# A minibinder against the ribosome maturation factor RimM

A lone tryptophan, the only one in the target sequence, sat in a loop at the binding site on RimM, a ribosome maturation factor from Bacillota. Nearby lay a pair of acidic side chains, a tyrosine-bearing strand and several hydrophobic patches. Every structure and binding outcome described here was predicted by computation, and none was measured.

Target sequence: MDELLEIGKLVNTHGLKGEVKVTPWCDDADIFTRLESVTVNGENHSIENVRFHKGSVILKLDRVDSIDDAERLKNKILYTERSHLGELNEDTYYIKDLIGLEVYEDGQSLGIIDDCFPTGSNDVYVVKSDSGKQILIPAIKQVIKKVDIKNRRMDVELMEGLRDED

Starting binder sequence: GEEVEEVEVEEVGGRRRIRVRITIGEYEAIVQVEHSLDPEEMRRKLALLAELMAAARRLLRAQDALSPEEFEEKKRQRRLQFARQ

The predicted pose of the binder on its target:
Amino acid sequence: MDELLEIGKLVNTHGLKGEVKVTPWCDDADIFTRLESVTVNGENHSIENVRFHKGSVILKLDRVDSIDDAERLKNKILYTERSHLGELNEDTYYIKDLIGLEVYEDGQSLGIIDDCFPTGSNDVYVVKSDSGKQILIPAIKQVIKKVDIKNRRMDVELMEGLRDED
Amino acid sequence: GEEVEEVEVEEVGGRRRIRVRITIGEYEAIVQVEHSLDPEEMRRKLALLAELMAAARRLLRAQDALSPEEFEEKKRQRRLQFARQ
């Protein structure tokens, strides 16, 4: 059974013919153009049309054909199966896949990734240690040496910029 | 919150290593530098440290401005966002 992932929230109706307004919870809102269906309120609905408006997504779902139909779905979470997500480019990860990885430097655990936070130049991983301290680690290739999602491990080297780089 | 700076200097294989640890509230920013006379590398390392410190301060401000529940909800909403290039 595939894992169901929360991809957005149906925040309002749109128009009189059953379209719905969705706030996306993923960076790549294009995912909605690639998905054939979503699950909402325990039922799978085919996506008949997708439009984008100012950070919102407007969907026409099958069997949602009136404002009353759309109103019954208001405030519900939209889900998709993980297998419906496309492959990501090299060195790109969903944040959910990074949460919980144990982070090591030279064989010593620094803690568990608790959050990923964007900055102006790069993303930052927040690594929470057993002591409760939270170490900020820049997500750059000079620091991140290995990401092993399958084994739930990340290897880092905090010596950025001193290495010979090609 | 208090900011605390710790600097450790050690030698590894005949090379000097400097670790700068800045603690800002519950957050730590760490940058390590092996002995180098390259000013450009040092400048990049210091800029990185400054960015990490700014990130720590933003996290503290968010924690102060949001309830714990709101802070955790914002984290959950980022779960399907991309990390790094």

The 85-residue binder paired its third and fourth strands with strands of the target and laid two helices against the surface. Each trial made one or more swaps in the binder and was compared with the parent sequence, the best design up to that point.

## The third strand and the binder's tail

Trial 1 made p.Glu34Lys + p.Arg79Gln. Glu34, in the third strand, had touched target Met159 and Leu162. Arg79, ending the second helix, had made backbone hydrogen bonds to target Ile95 and Lys96 and rested on Lys96 and Ile99. With both swaps in place, the binder appeared in the model to match the parent sequence. Lys34 formed a salt bridge with target Asp164, while Gln79 lost Ile99 but kept the backbone bonds, which need no particular side chain.

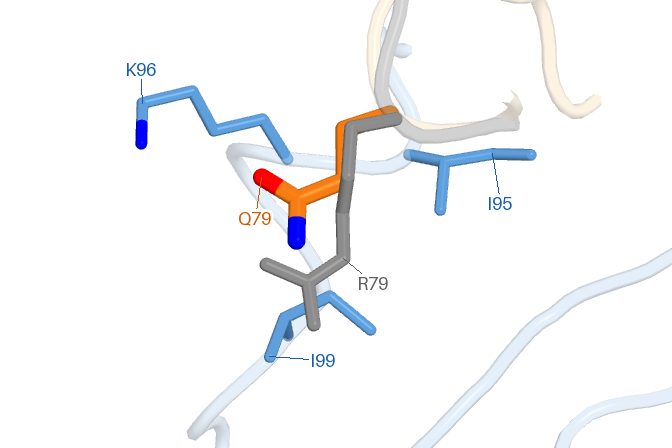
The p.Arg79Gln swap beside target Ile95, Lys96 and Ile99, with the old side chain gray, the new one orange and target residues blue. Each close-up shows one of several predicted models, with close polar atoms joined by dashes; a bond that most other predictions lack is treated as absent in the text.

Trial 2 made p.Lys45His + p.Arg84Lys. Lys45, in the first helix, had hydrogen-bonded to the backbone of target Glu160, and the backbone of Arg84, in the fourth strand, to target Asp123. Computationally, the variant bound comparably to the parent sequence. His45 found no lasting partner, while Lys84 kept its bond and touched target Thr92. The Glu160 contact therefore seemed dispensable.

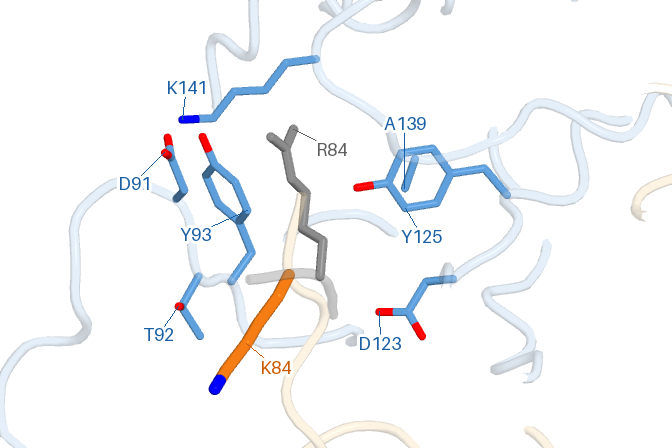
The p.Arg84Lys swap near target Thr92 and Asp123.

Trial 3 made p.Ala83Ser in the fourth strand, where alanine had only paired its backbone with target Tyr93. The predicted grip neither tightened nor loosened. Serine added hydrogen bonds to target Asp123 and Tyr125, but such bonds may merely replace those made with water.

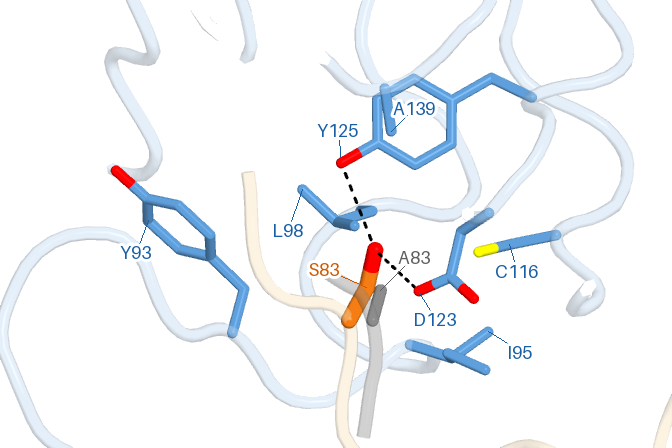
The p.Ala83Ser swap among target Tyr93, Asp123 and Tyr125.

Trial 4 made p.Glu34Pro + p.Arg84Lys, revisiting the contacts with target Met159, Leu162 and Asp123. Predicted binding stayed put. Pro34 retained only Leu162, and Lys84 behaved as before. Having accepted both lysine and proline, position 34 appeared undemanding.

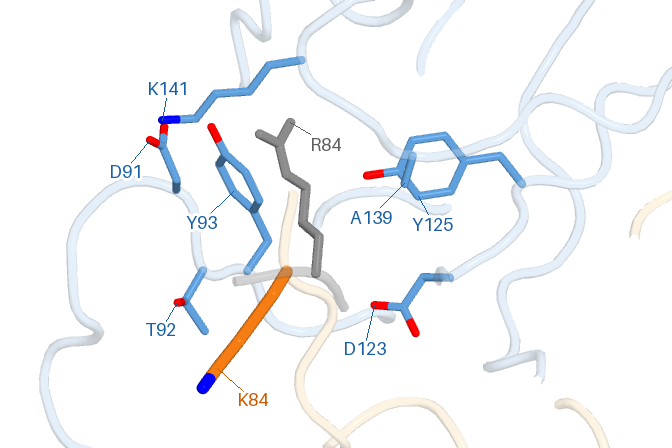
The p.Arg84Lys swap with target Thr92, Tyr93 and Asp123.

Trial 5 made p.Arg19His in the second strand, where arginine had formed a salt bridge with target Glu105. The modelled binder appeared to equal the parent sequence. Histidine lay against target Met159 instead, suggesting that the bridge had contributed little.

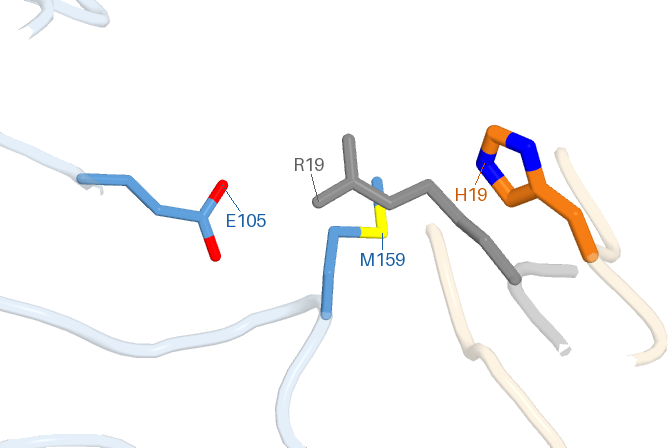
The p.Arg19His swap with target Glu105 and Met159.

Trial 6 made p.Glu28Gln + p.Gln77Asp. Glu28, in the third strand, had a salt bridge to target Lys133 and backbone bonds to Gln134 and Leu136. Gln77, in the second helix, had leaned on the tryptophan, target Trp25. Computed binding was comparable to that of the parent sequence. Gln28 lost the bridge but kept the strand pairing and touched target Ile135, while Asp77 no longer engaged the target. Neither lost contact seemed essential.

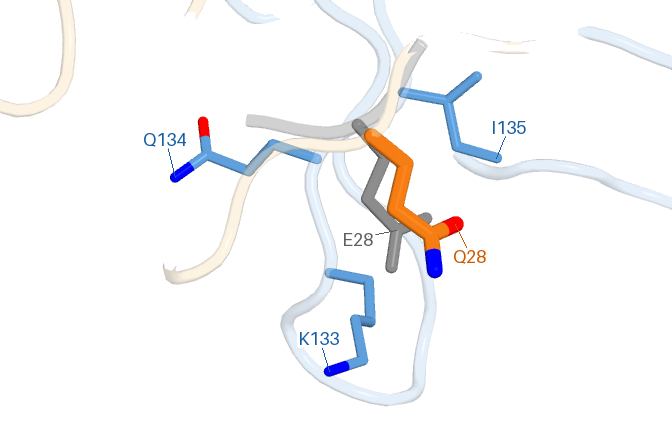
The p.Glu28Gln swap beside target Lys133, Gln134 and Ile135.

## The second helix and its surroundings

Trial 7 made p.Arg79Tyr, at the residue lying against target Lys96 and Ile99. The predicted grip tightened, and this variant became the parent sequence. Tyrosine kept arginine's contacts, and neighboring binder Leu80 gained a backbone bond to target Asp27 and a contact with Leu85. An aromatic ring may cover isoleucine and the hydrocarbon stem of lysine better, without bringing positive charges together.

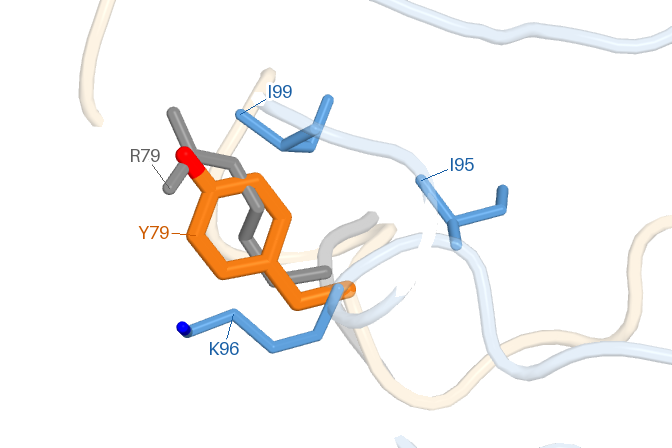
The p.Arg79Tyr swap with target Ile95, Lys96 and Ile99.

Trial 8 made p.His35Phe + p.Tyr79Arg, changing a loop histidine with no stable partner and removing the ring from target Lys96 and Ile99. Predicted binding stayed level. Phe35 found no partner either, Arg79 resumed its old contacts, and the third strand's pairing with target Gln134 shifted. Either Phe35 compensated indirectly or tyrosine's advantage was modest, and the contacts did not settle which. Tyr79 was retained.

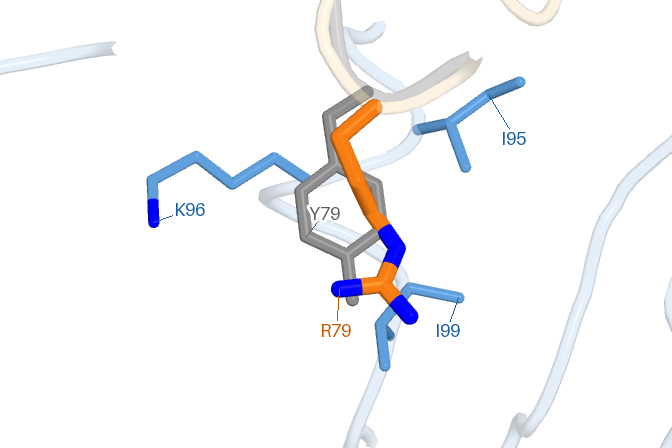
The p.Tyr79Arg swap with target Ile95, Lys96 and Ile99.

Trial 9 made p.Tyr27Phe + p.Lys45Arg. Tyr27, in the third strand, had touched target Gln134, and Lys45 in this parent sequence had touched target Met159. With these swaps, the binder was predicted to match the parent sequence. Phe27 kept its contact, so the hydroxyl seemed unnecessary, and Arg45 moved to target Leu162.

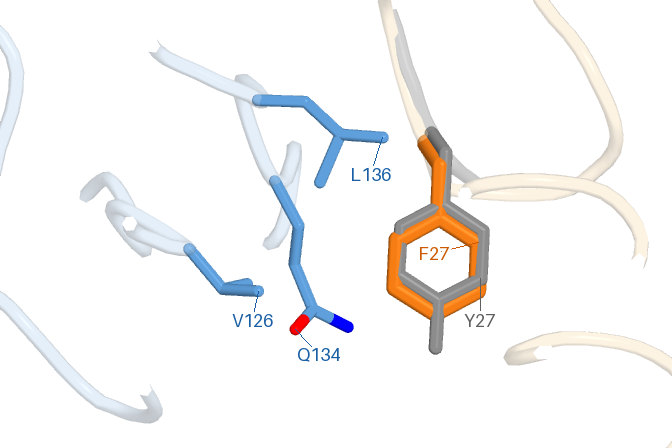
The p.Tyr27Phe swap near target Val126, Gln134 and Leu136.

Trial 10 made p.Arg78Leu + p.Gln85Trp. From the second helix, Arg78 had formed a salt bridge with target Asp115, bonded to the Cys116 backbone and touched Phe117. Terminal Gln85 had hydrogen-bonded to target Asp91 and Tyr125 and lain against Tyr93 and Ile144. Computationally, the variant bound far less favorably than the parent sequence, and no reliable bound arrangement emerged. Leucine cannot make arginine's polar bonds, and tryptophan may have been too large, but the two effects could not be separated.

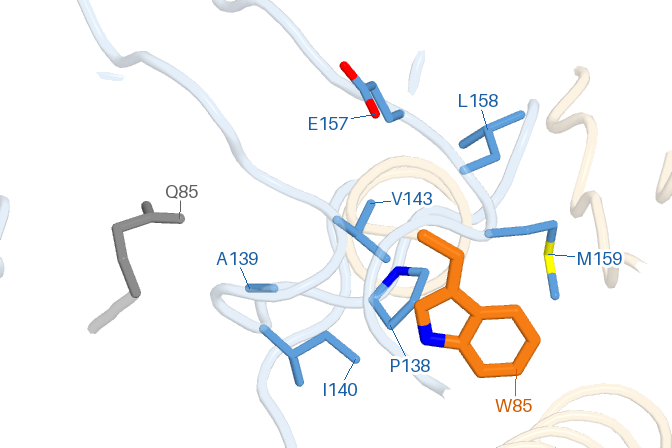
The p.Gln85Trp swap, laid onto the earlier design's pose, near target Pro138, Ala139 and Ile140.

Trial 11 made p.Arg19Lys, again at the partner of target Glu105. The modelled grip was neither tighter nor looser. Despite its charge, lysine settled on target Met159 as histidine had, further suggesting that the bridge was optional.

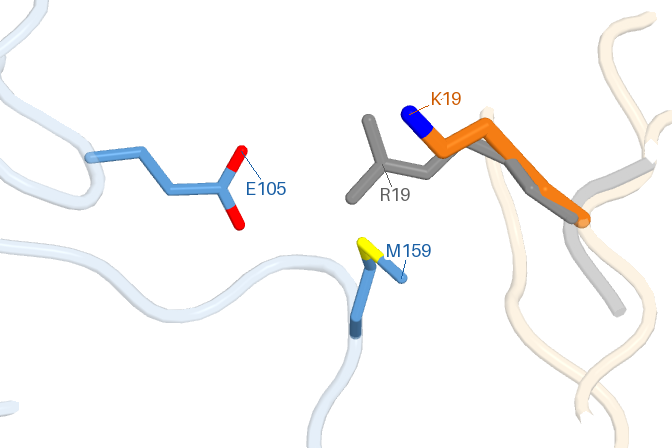
The p.Arg19Lys swap with target Glu105 and Met159.

Trial 12 made p.Arg44Tyr + p.Leu80Tyr. Arg44, in the first helix, had no consistent partner. Leu80, in a loop, had nestled among target Leu5, Ile7, Cys26, Leu85 and Tyr94, with its backbone bonded to Asp27. Predicted binding went down. Tyr44 only grazed target Ile140, while Tyr80 lost the backbone bond and lay against target Leu5, Glu6 and Lys96. The hydrophobic pocket probably suited leucine better than a long, polar-tipped ring, although that swap was not tested alone.

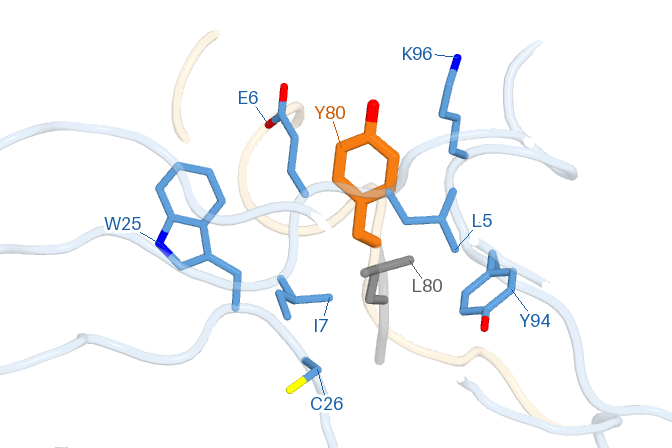
The p.Leu80Tyr swap among target Leu5, Glu6, Ile7, Cys26, Tyr94 and Lys96.

## The paired strands and their neighbors

Trial 13 made p.Glu26Asp in the loop before the third strand, where glutamate had engaged target Gln134 through both backbone and side chain. The binder appeared, by prediction, to match the parent sequence. The shorter aspartate kept only the backbone bond, which seemed sufficient.

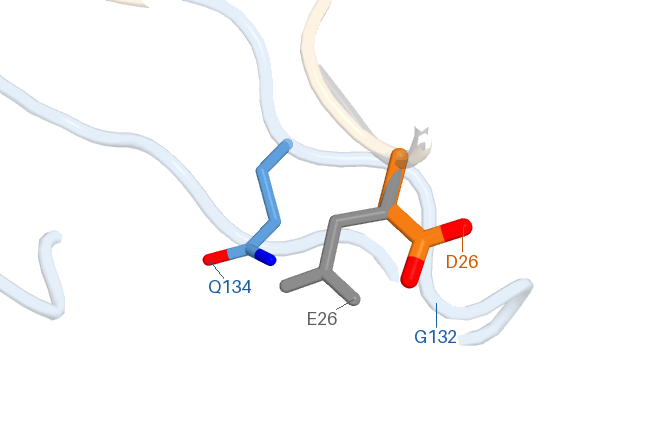
The p.Glu26Asp swap near target Gly132 and Gln134.

Trial 14 made p.Glu41Tyr in the first helix, where glutamate had rested on target Leu162. Computed binding was similar to that of the parent sequence. Tyrosine merely brushed that leucine, so its ring probably buried little surface.

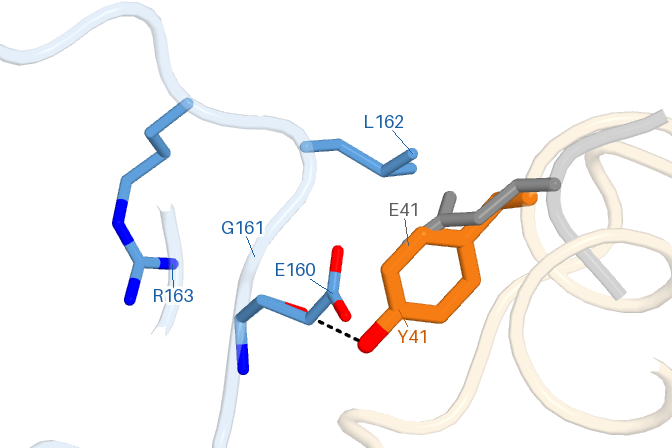
The p.Glu41Tyr swap beside target Glu160, Gly161, Leu162 and Arg163.

Trial 15 made p.Ile30Glu + p.Ala83Phe. Ile30, in the third strand, had only skimmed target Ile135, Leu158 and Met159, and Ala83 had offered just its backbone to target Tyr93. The predicted grip tightened, and the variant became the parent sequence. Glu30 formed a salt bridge with target Lys133 and backbone bonds to Gln134 and Leu136 as the strand pairing shifted. Phe83 reached target Leu98, Cys116, Phe117, Asp123, Tyr125 and Ala139. Its ring plausibly filled a largely hydrophobic pocket that alanine and serine were too small to fill, but neither swap could be credited alone.

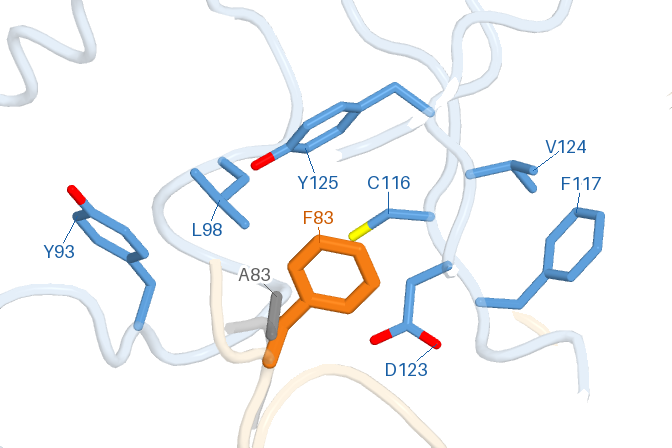
The p.Ala83Phe swap among target Tyr93, Leu98, Cys116, Phe117, Asp123 and Tyr125.

Trial 16 made p.Gln81Arg in the loop before the fourth strand. Glutamine had touched target Asp27 and paired its backbone with Ile95. Predicted binding fell. Arginine kept both contacts and even added a salt bridge to Asp27, while binder Glu26 resumed its earlier pairing with target Gln134. The local contacts did not explain the loss.

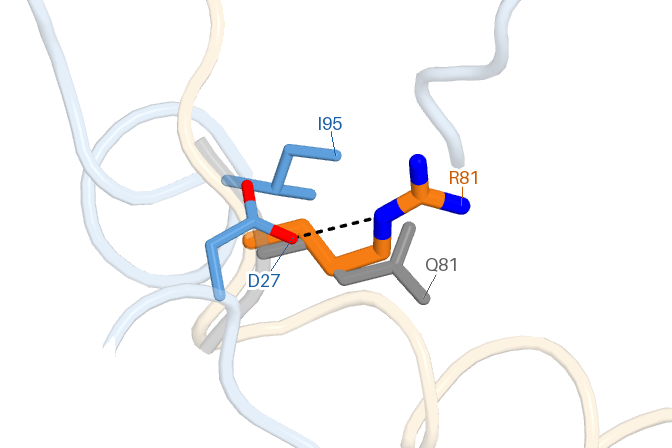
The p.Gln81Arg swap with target Asp27 and Ile95.

Trial 17 made p.Gln77Trp, at the residue leaning on target Trp25. With this swap, the binder was predicted to underperform the parent sequence by a wide margin. The two tryptophans touched, but binder Glu30 lost its bridge to target Lys133. Since the smaller aspartate had been tolerated, bulk may have disturbed the binder's seating, though the contacts left the cause uncertain.

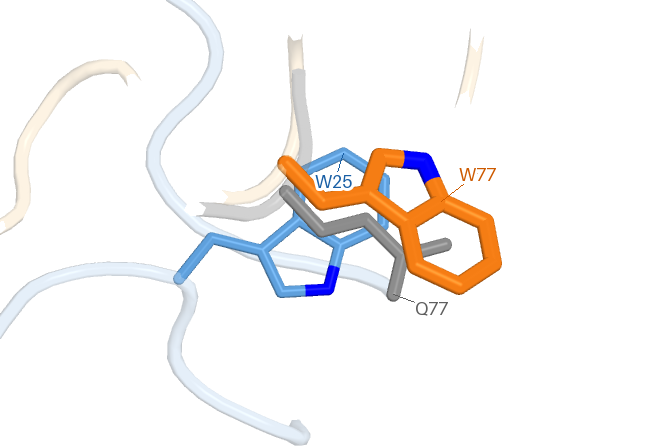
The p.Gln77Trp swap beside target Trp25.

Trial 18 made p.Val31Leu + p.Arg84Gln. Val31, in the third strand, had lightly touched target Leu136, and Arg84 had grazed target Asp91, Thr92 and Asp123. Computationally, the variant bound less favorably than the parent sequence. Leu31 met target Met159, and Gln84 lost touch with Asp123. Lysine had been tolerated at position 84, so positive charge may suit these acidic surroundings, but the larger residue at 31 could equally have been responsible.

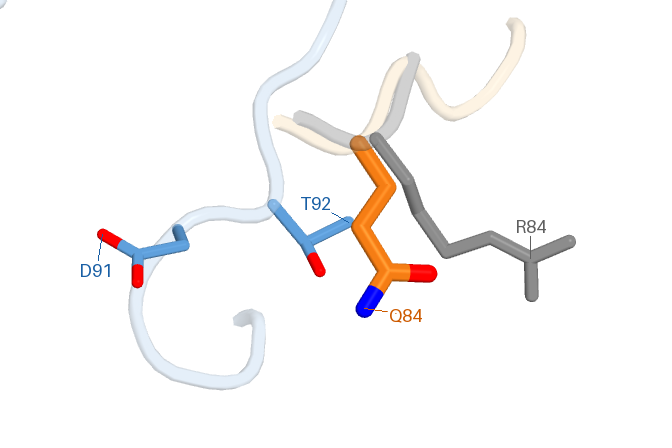
The p.Arg84Gln swap near target Asp91 and Thr92.

## The whole interface

The best design came from trial 15 and carried p.Ile30Glu + p.Arg79Tyr + p.Ala83Phe. It was predicted to bind far better than the starting binder, with a confidently modelled interface.

Final binder sequence: GEEVEEVEVEEVGGRRRIRVRITIGEYEAEVQVEHSLDPEEMRRKLALLAELMAAARRLLRAQDALSPEEFEEKKRQRYLQFFRQ

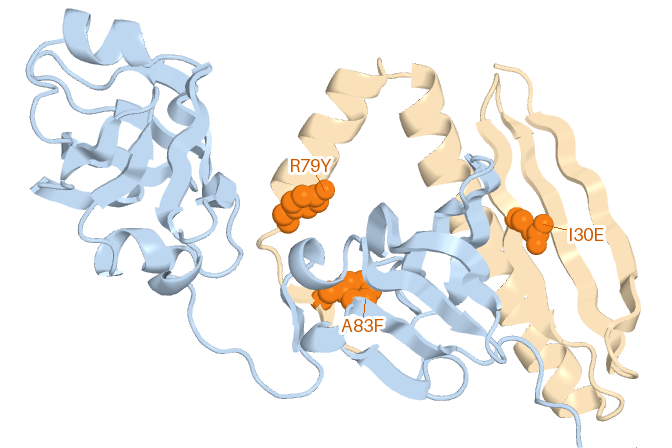
The final complex, with the target pale blue, the binder pale orange and the side chains that differ from the start as orange spheres.

The predictions favored an interface carried largely by the binder's tail, with its backbone paired along target Asp91, Tyr93, Ile95 and Lys96. The preferred design placed leucine at 80 in the pocket by target Leu5 and Ile7, and phenylalanine at 83 by target Leu98, Phe117 and Tyr125. Phe82, never varied, covered target Leu88 and Tyr94. Tyrosine at 79 was favored over target Lys96 and Ile99, with some doubt about how much it added.

Among polar positions, the models supported keeping arginine at 78 against target Asp115, glutamine at 81 and 85, and a basic residue at 84. Glutamate at 30 suited target Lys133 along the other paired strand. Except at 81, these preferences rested on combined swaps. Positions 19, 26, 34, 41 and 45 appeared permissive.

The predictions argued against tryptophan at 77 and arginine at 81 and, less certainly, against tyrosine at 80 and leucine at 78 or tryptophan at 85. Overall, they favored side chains sized to their pockets on a paired backbone, and an extra salt bridge or hydrogen bond did not by itself promise tighter predicted binding.